Scientist: The target is a ferritin-like diiron domain-containing protein, and its mostly helical site mixes hydrocarbon side chains with amides and charges. How does a 79-residue minibinder cover the oily parts without stranding polar groups away from water?

The target sequence is: MGVQELIERLNEALGWELRAVNMYAHYAANIQGINRLQLDPMFTGEATESLAHADVVRRAIVKLGGVPVTERNPHPIVHTTEYKAMLERSLETETKAAEVYSNIIQLVEKAGDQEMYDAIEQIYLAELRSLEDLRLILA

The starting binder is: GEAEREETKENLAFNKRAHRLMGRRYRFHRRRYYRLKREHGDSPGTQEAAKKNAAALKLFKIAKAVLKLIEAILARLNQ

Predicted starting complex, target first:
Amino acid sequence: MGVQELIERLNEALGWELRAVNMYAHYAANIQGINRLQLDPMFTGEATESLAHADVVRRAIVKLGGVPVTERNPHPIVHTTEYKAMLERSLETETKAAEVYSNIIQLVEKAGDQEMYDAIEQIYLAELRSLEDLRLILA
Amino acid sequence: GEAEREETKENLAFNKRAHRLMGRRYRFHRRRYYRLKREHGDSPGTQEAAKKNAAALKLFKIAKAVLKLIEAILARLNQ
């Protein structure tokens, strides 16, 4: 049924958002040197934003009668203290998130829930802005 | 030594990009805040945009300070 596929894709997004919270919090704590002054608050902000996105997705799953996952996506978070590696891992993570949300938008549109569509679209656009930002800072 | 100088030059290049990015993000959030204030007054949405604008400005100021510090370090290494 179409609702079950939507719930599955939303749970995929939720898992990746919870992983992003963990990854960004980890990098914020481990960043070293002069770049810490700027990147600690930047990564902390990304963790906070990912948690806000997770809440939106979690509530959407409940609204559809699904059960939100409680565990983050199991893909390993790579430990590093090197700022370029952190940003490269961030770009990979945001790229995956954008891919997942692009599929969800199509499913929510078919379901006809305009409030849910608007909320998911705003997350997707935020993911695209994050990709642009990461590409620019990594150039 | 030469390794230190090259690492500092690379870090300077990174931080020039970071400073430019933070400036762009600050101007984006500032425009959004003023648009919402004009359209909706001091609504909850406007208040949230004000917080994001203030945070973006703080990060922009930090990026400038870091850039200045790295420039000073490089200047000292070139002496």

Colleague: We can compare variants, each built on the best design so far, the baseline. All structures and binding outcomes here are computed, not measured.

Scientist: Round one is F14D. On the binder's first helix, F14 nestles among the target's N35, L39, Y83, L87 and I137. True or false: this changes binding very little.

Colleague: False; predicted binding deteriorates sharply, and no reliable pose emerges. Aspartate probably both leaves this largely hydrophobic pocket unfilled and brings a charge that is costly to bury.

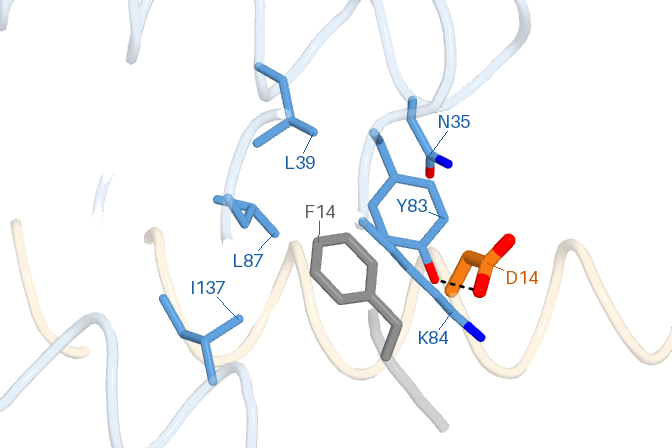
F14D beside target L39, Y83, L87 and I137, with the old side chain gray, the new one orange and target residues blue. The close-ups each come from a single predicted structure, whose polar contacts are dashed; the text goes by what most predictions agree on, which may be fewer bonds.

Scientist: On the second helix, I70 rests against the target's I34. Does I70V improve complementarity?

Colleague: Yes, predicted binding improves, and this becomes the baseline. Valine still touches I34, while binder L59 gains target Q38 and M42, and binder V66 gains Q38. Removing a little bulk may let the helix settle closer.

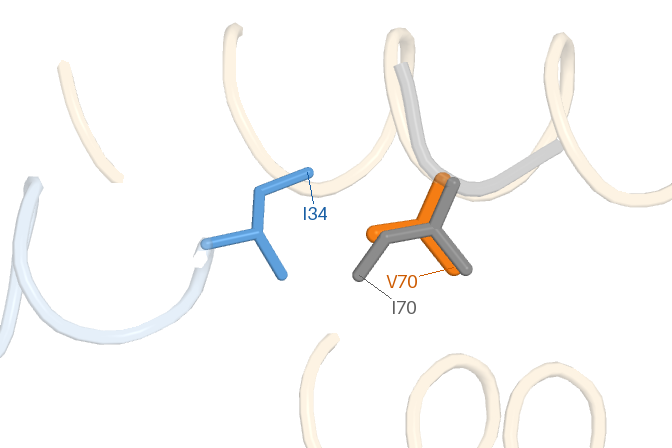
I70V beside target I34.

Scientist: M22 touches target M42, R24 forms a salt bridge with target E132, and L59 lies against target Q38, P41 and M42. Briefly: M22V/R24Y/L59S and binding?

Colleague: Impairs it greatly, in the prediction. None of the new residues holds a steady contact, and binder R25 loses its salt bridge to target E46. Lost hydrophobic coverage and charge pairing could both contribute.

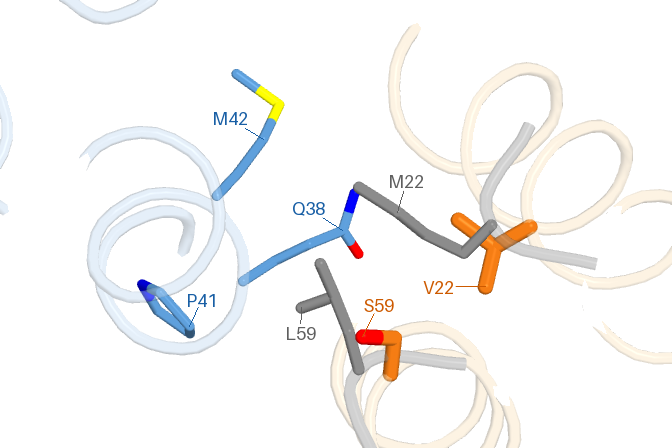
L59S and M22V near target Q38, P41 and M42.

Scientist: F28 leans on target R129. Is the F28Y variant a weaker or stronger partner?

Colleague: Apparently neither, as modelled, so F28 stays. Tyrosine keeps the contact and adds a hydrogen bond to R129, which may merely replace one with water.

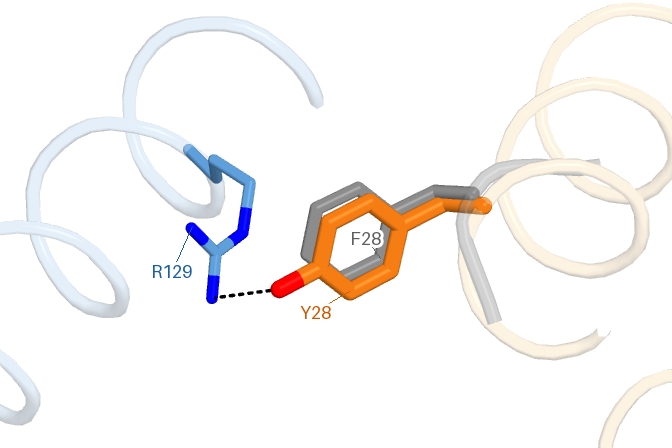
F28Y beside target R129.

Scientist: Back to F14, in its pocket by target L39, Y83 and L87. Does F14V make the binder stickier?

Colleague: No, it is predicted to be far less sticky, with no dependable placement. Hydrophobicity alone seems insufficient, since valine is oily but lacks the ring's reach and flat face.

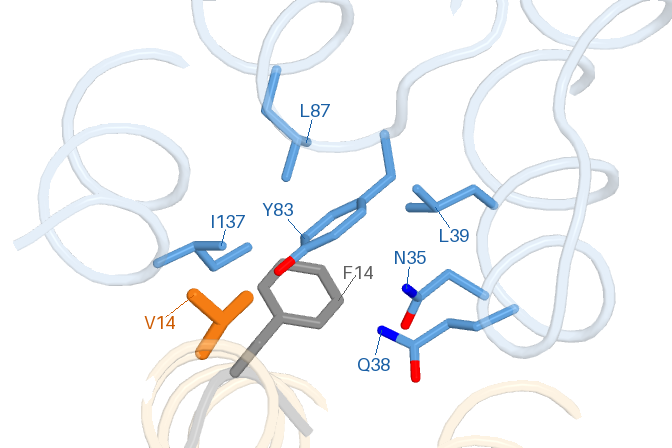
F14V among target L39, Y83, L87 and I137.

Scientist: E10 pairs with target K84, N15 hydrogen-bonds to target N35 and Q38, and L21 touches target D133, L136 and I137. How would you describe the impact of E10W/N15H/L21N?

Colleague: Strongly negative, by prediction, and the pose becomes uncertain. A salt bridge, hydrogen bonds and a nonpolar contact are disturbed together, so no single substitution can take the blame.

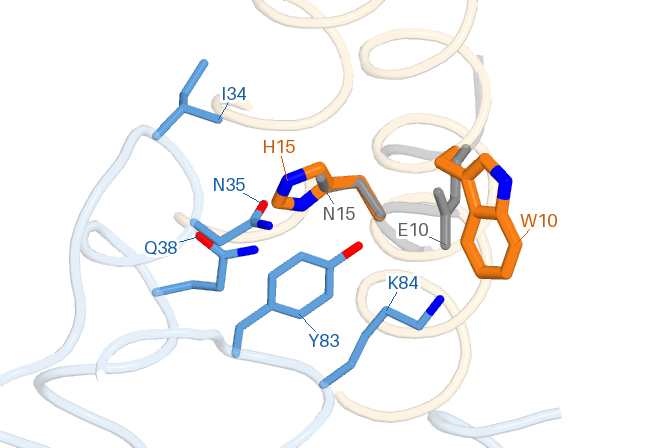
N15H and E10W, overlaid on the baseline pose, near target N35, Q38 and K84.

Scientist: R17 hydrogen-bonds to the backbone of target I137 and touches I137 and A139. L21 lies against target D133, L136 and I137, and I62 against target L37 and Q38. True or false: R17L/L21V/I62H changes binding very little.

Colleague: False; computed binding improves, and all three enter the baseline. L17 touches I137, V21 keeps D133 and L136, and H62 hydrogen-bonds to L37's backbone. Binder N11 gains target I34, and binder F14 and A18 gain Q38, though L59 loses its contacts. The first helix may seat better, but the credit cannot be divided.

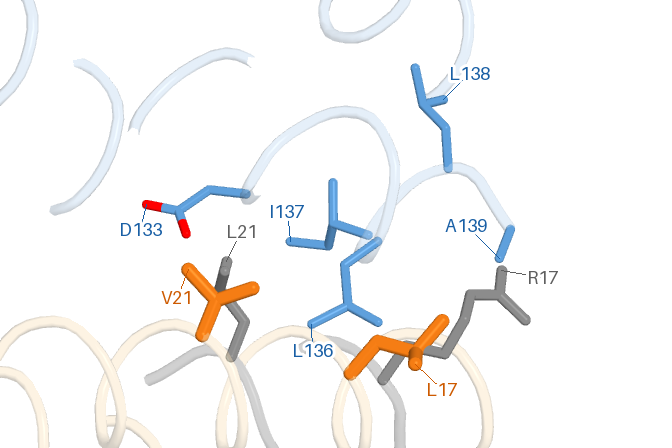
R17L and L21V near target D133, L136, I137 and A139.

Scientist: Now L17 touches target I137, A18 touches target Q38 and I137, and H62 bonds to target L37. Does L17R/A18F/H62I improve complementarity?

Colleague: Yes, predicted binding improves, giving a new baseline. The restored R17 regains its backbone hydrogen bond, and the restored I62 meets Q38. F18 spreads across target Q38, L39, M42 and I137, while binder L59 recovers target P41 and M42. The ring plausibly fills space that alanine leaves empty, although the two reversions prevent isolating its effect.

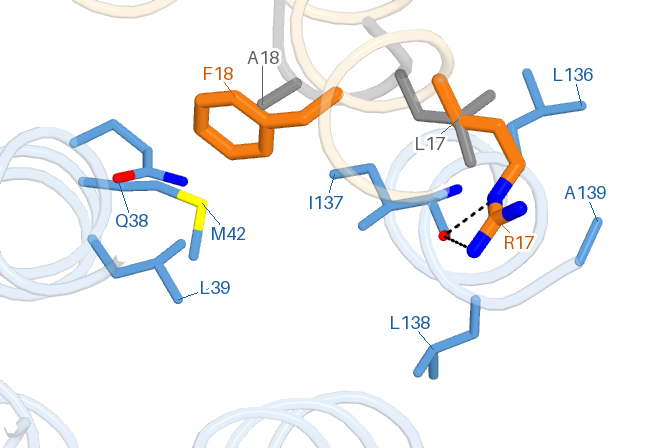
A18F and L17R near target L39, M42, I137 and A139.

Scientist: F14 occupies its pocket, V21 touches target D133, L136 and I137, and I62 touches target Q38. Briefly: F14N/V21K/I62N and binding?

Colleague: Severely impairs it, according to the prediction, leaving no trustworthy pose. All three trade hydrocarbon for polar or charged groups. Given the earlier rounds, losing F14 might alone suffice.

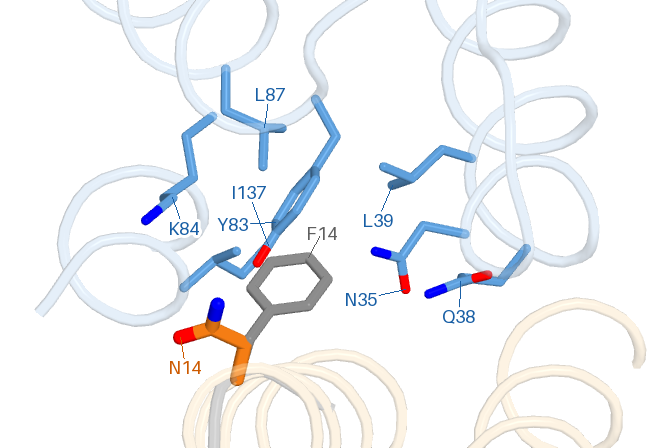
F14N, overlaid on the baseline pose, among target L39, Y83, L87 and I137.

Scientist: F18 covers target Q38, L39, M42 and I137. Is the F18M variant a weaker or stronger partner?

Colleague: Neither, the prediction suggests, so F18 remains. Methionine keeps only L39 and I137, hinting that covering those matters more than having a ring here.

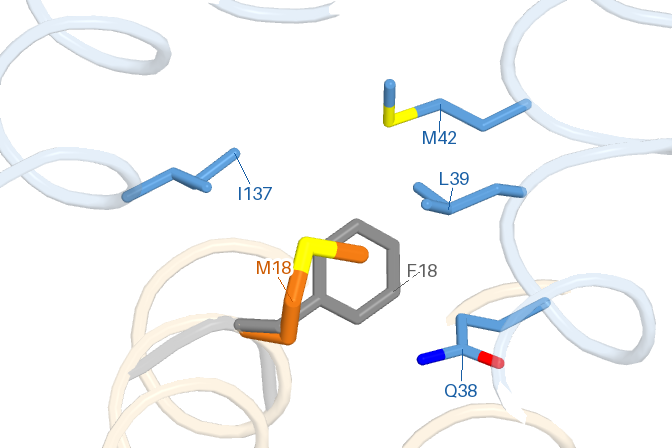
F18M near target Q38, L39, M42 and I137.

Scientist: F14, R17 and F18 all touch target I137, and both rings also reach target L39. Does F14L/R17I/F18I make the binder stickier?

Colleague: No, much less sticky, as computed. L14 touches only target Y83. I17 meets target L136 and I137 without the hydrogen bond, and I18 keeps target Q38 and I137. Neither ring's replacement reaches L39, so shape and reach probably matter, though the effects are entangled.

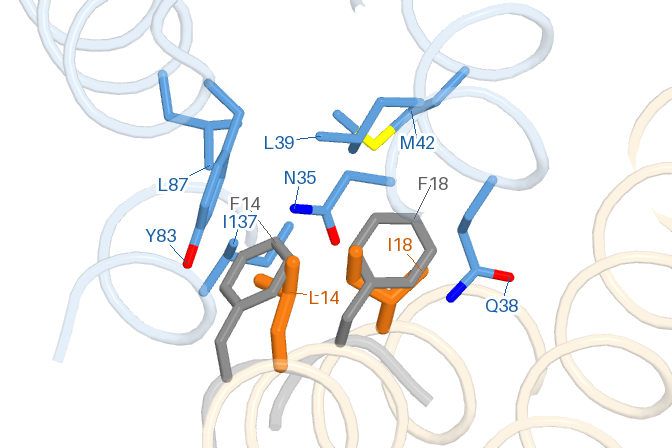
F14L and F18I near target L39, M42, Y83 and I137.

Scientist: With F14 in the pocket and R17 on the target's I137 backbone, R32 just grazes target Q122. How would you describe the impact of F14Y/R17V/R32P?

Colleague: Most likely very negative, going by the prediction. The binder shifts, putting Y14 against target E99 and V17 against target S102 and Q106, while P32 has no lasting contact. The pocket may reject a hydroxyl, valine cannot make arginine's hydrogen bond, and proline can distort a helix. Any of these could contribute.

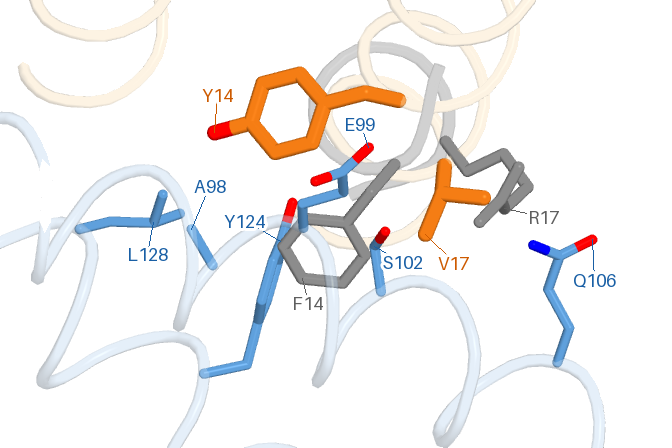
F14Y and R17V near target E99, S102 and Q106, with the baseline binder overlaid on the variant's pose.

Scientist: V21 sits against target D133, L136 and I137. True or false: V21Y changes binding very little.

Colleague: False; modelled binding deteriorates. Tyrosine loses L136, and binder R25 loses its salt bridge to D133. That comes despite a new hydrogen bond from binder R17 to L136's backbone and a salt bridge from binder R24 to target E132. The ring may be too bulky here.

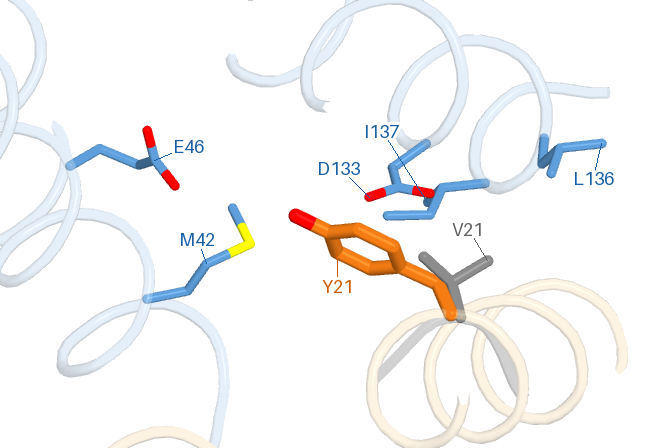
V21Y near target D133, L136 and I137.

Scientist: R25 forms salt bridges with target E46 and D133. Does R25L improve complementarity?

Colleague: No, predicted binding is essentially unchanged, and R25 stays. Leucine gives up both bridges and only brushes D133. Their attraction may barely repay the cost of shedding water, which also makes the lost bridge a doubtful explanation for V21Y.

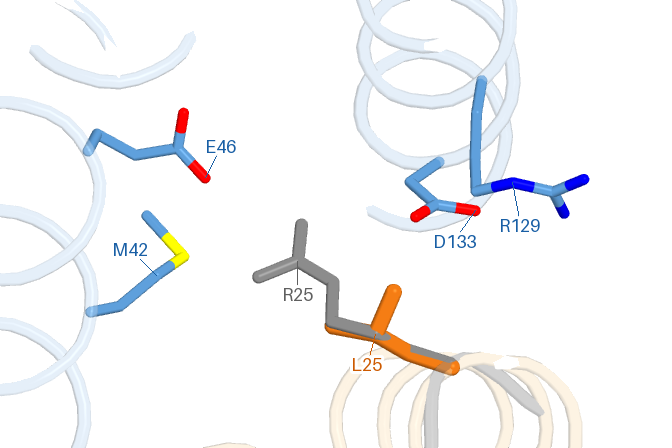
R25L near target E46 and D133.

Scientist: On the second helix, K52 hardly reaches target E49. Briefly: K52H and binding?

Colleague: No appreciable effect is predicted, so K52 stays. Histidine hydrogen-bonds to E49, but water probably competes well for such a peripheral contact.

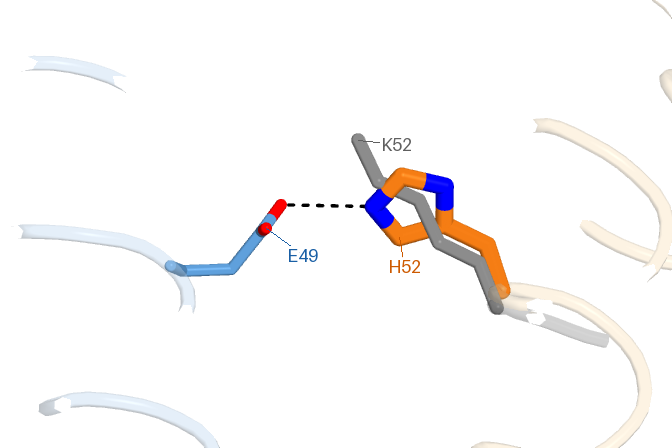
K52H beside target E49.

Scientist: E10 pairs with target K84, R17 bonds to target I137, and F18 covers the patch around target L39 and M42. Is the E10D/R17M/F18R variant a weaker or stronger partner?

Colleague: Far weaker, it appears from the prediction, with no convincing pose. Aspartate shortens the reach toward K84, methionine cannot donate the hydrogen bond, and arginine puts charge on an oily patch. Each is a plausible cause.

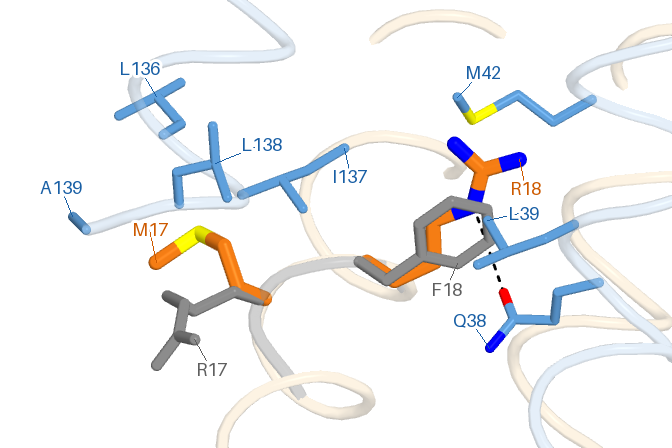
F18R and R17M near target L39, M42, I137 and A139.

Scientist: Which design comes out best overall?

Colleague: The baseline from round eight, which differs from the start by A18F/L21V/I70V. It has a confidently modelled interface and far better predicted binding than the start.

Its sequence is: GEAEREETKENLAFNKRFHRVMGRRYRFHRRRYYRLKREHGDSPGTQEAAKKNAAALKLFKIAKAVLKLVEAILARLNQ

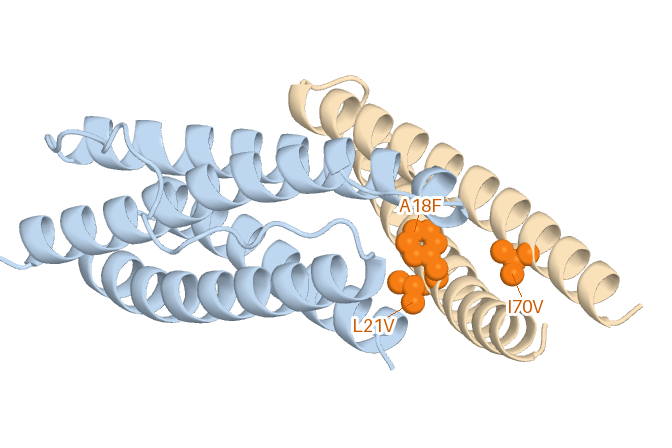
The final complex, with the target pale blue, the binder pale orange and the A18F/L21V/I70V side chains as orange spheres.

Scientist: So what does this target want from a binder?

Colleague: The predictions favor a hydrophobic center on the first helix. Position 14 wants phenylalanine among target L39, Y83, L87 and I137; every variant replacing it fares far worse. Position 18 takes phenylalanine or methionine over L39 and I137, and position 21 suits a compact aliphatic residue such as valine. On the second helix, binder L59, I62, V66 and L69 cover the target stretch from I34 to M42, with valine preferred over isoleucine at 70.

Around that center, the best design keeps E10 paired with target K84, N11 and N15 bonded to target N35, and R17 on the target's I137 backbone, although none is tested alone. Changing polar contacts at binder positions 25, 28 and 52 makes little predicted difference. The predictions argue against a small or charged residue at 14 and tyrosine at 21 and, less certainly, against charge at 18, polar residues at 21, or stripping the contacts at 22, 24 and 59 together.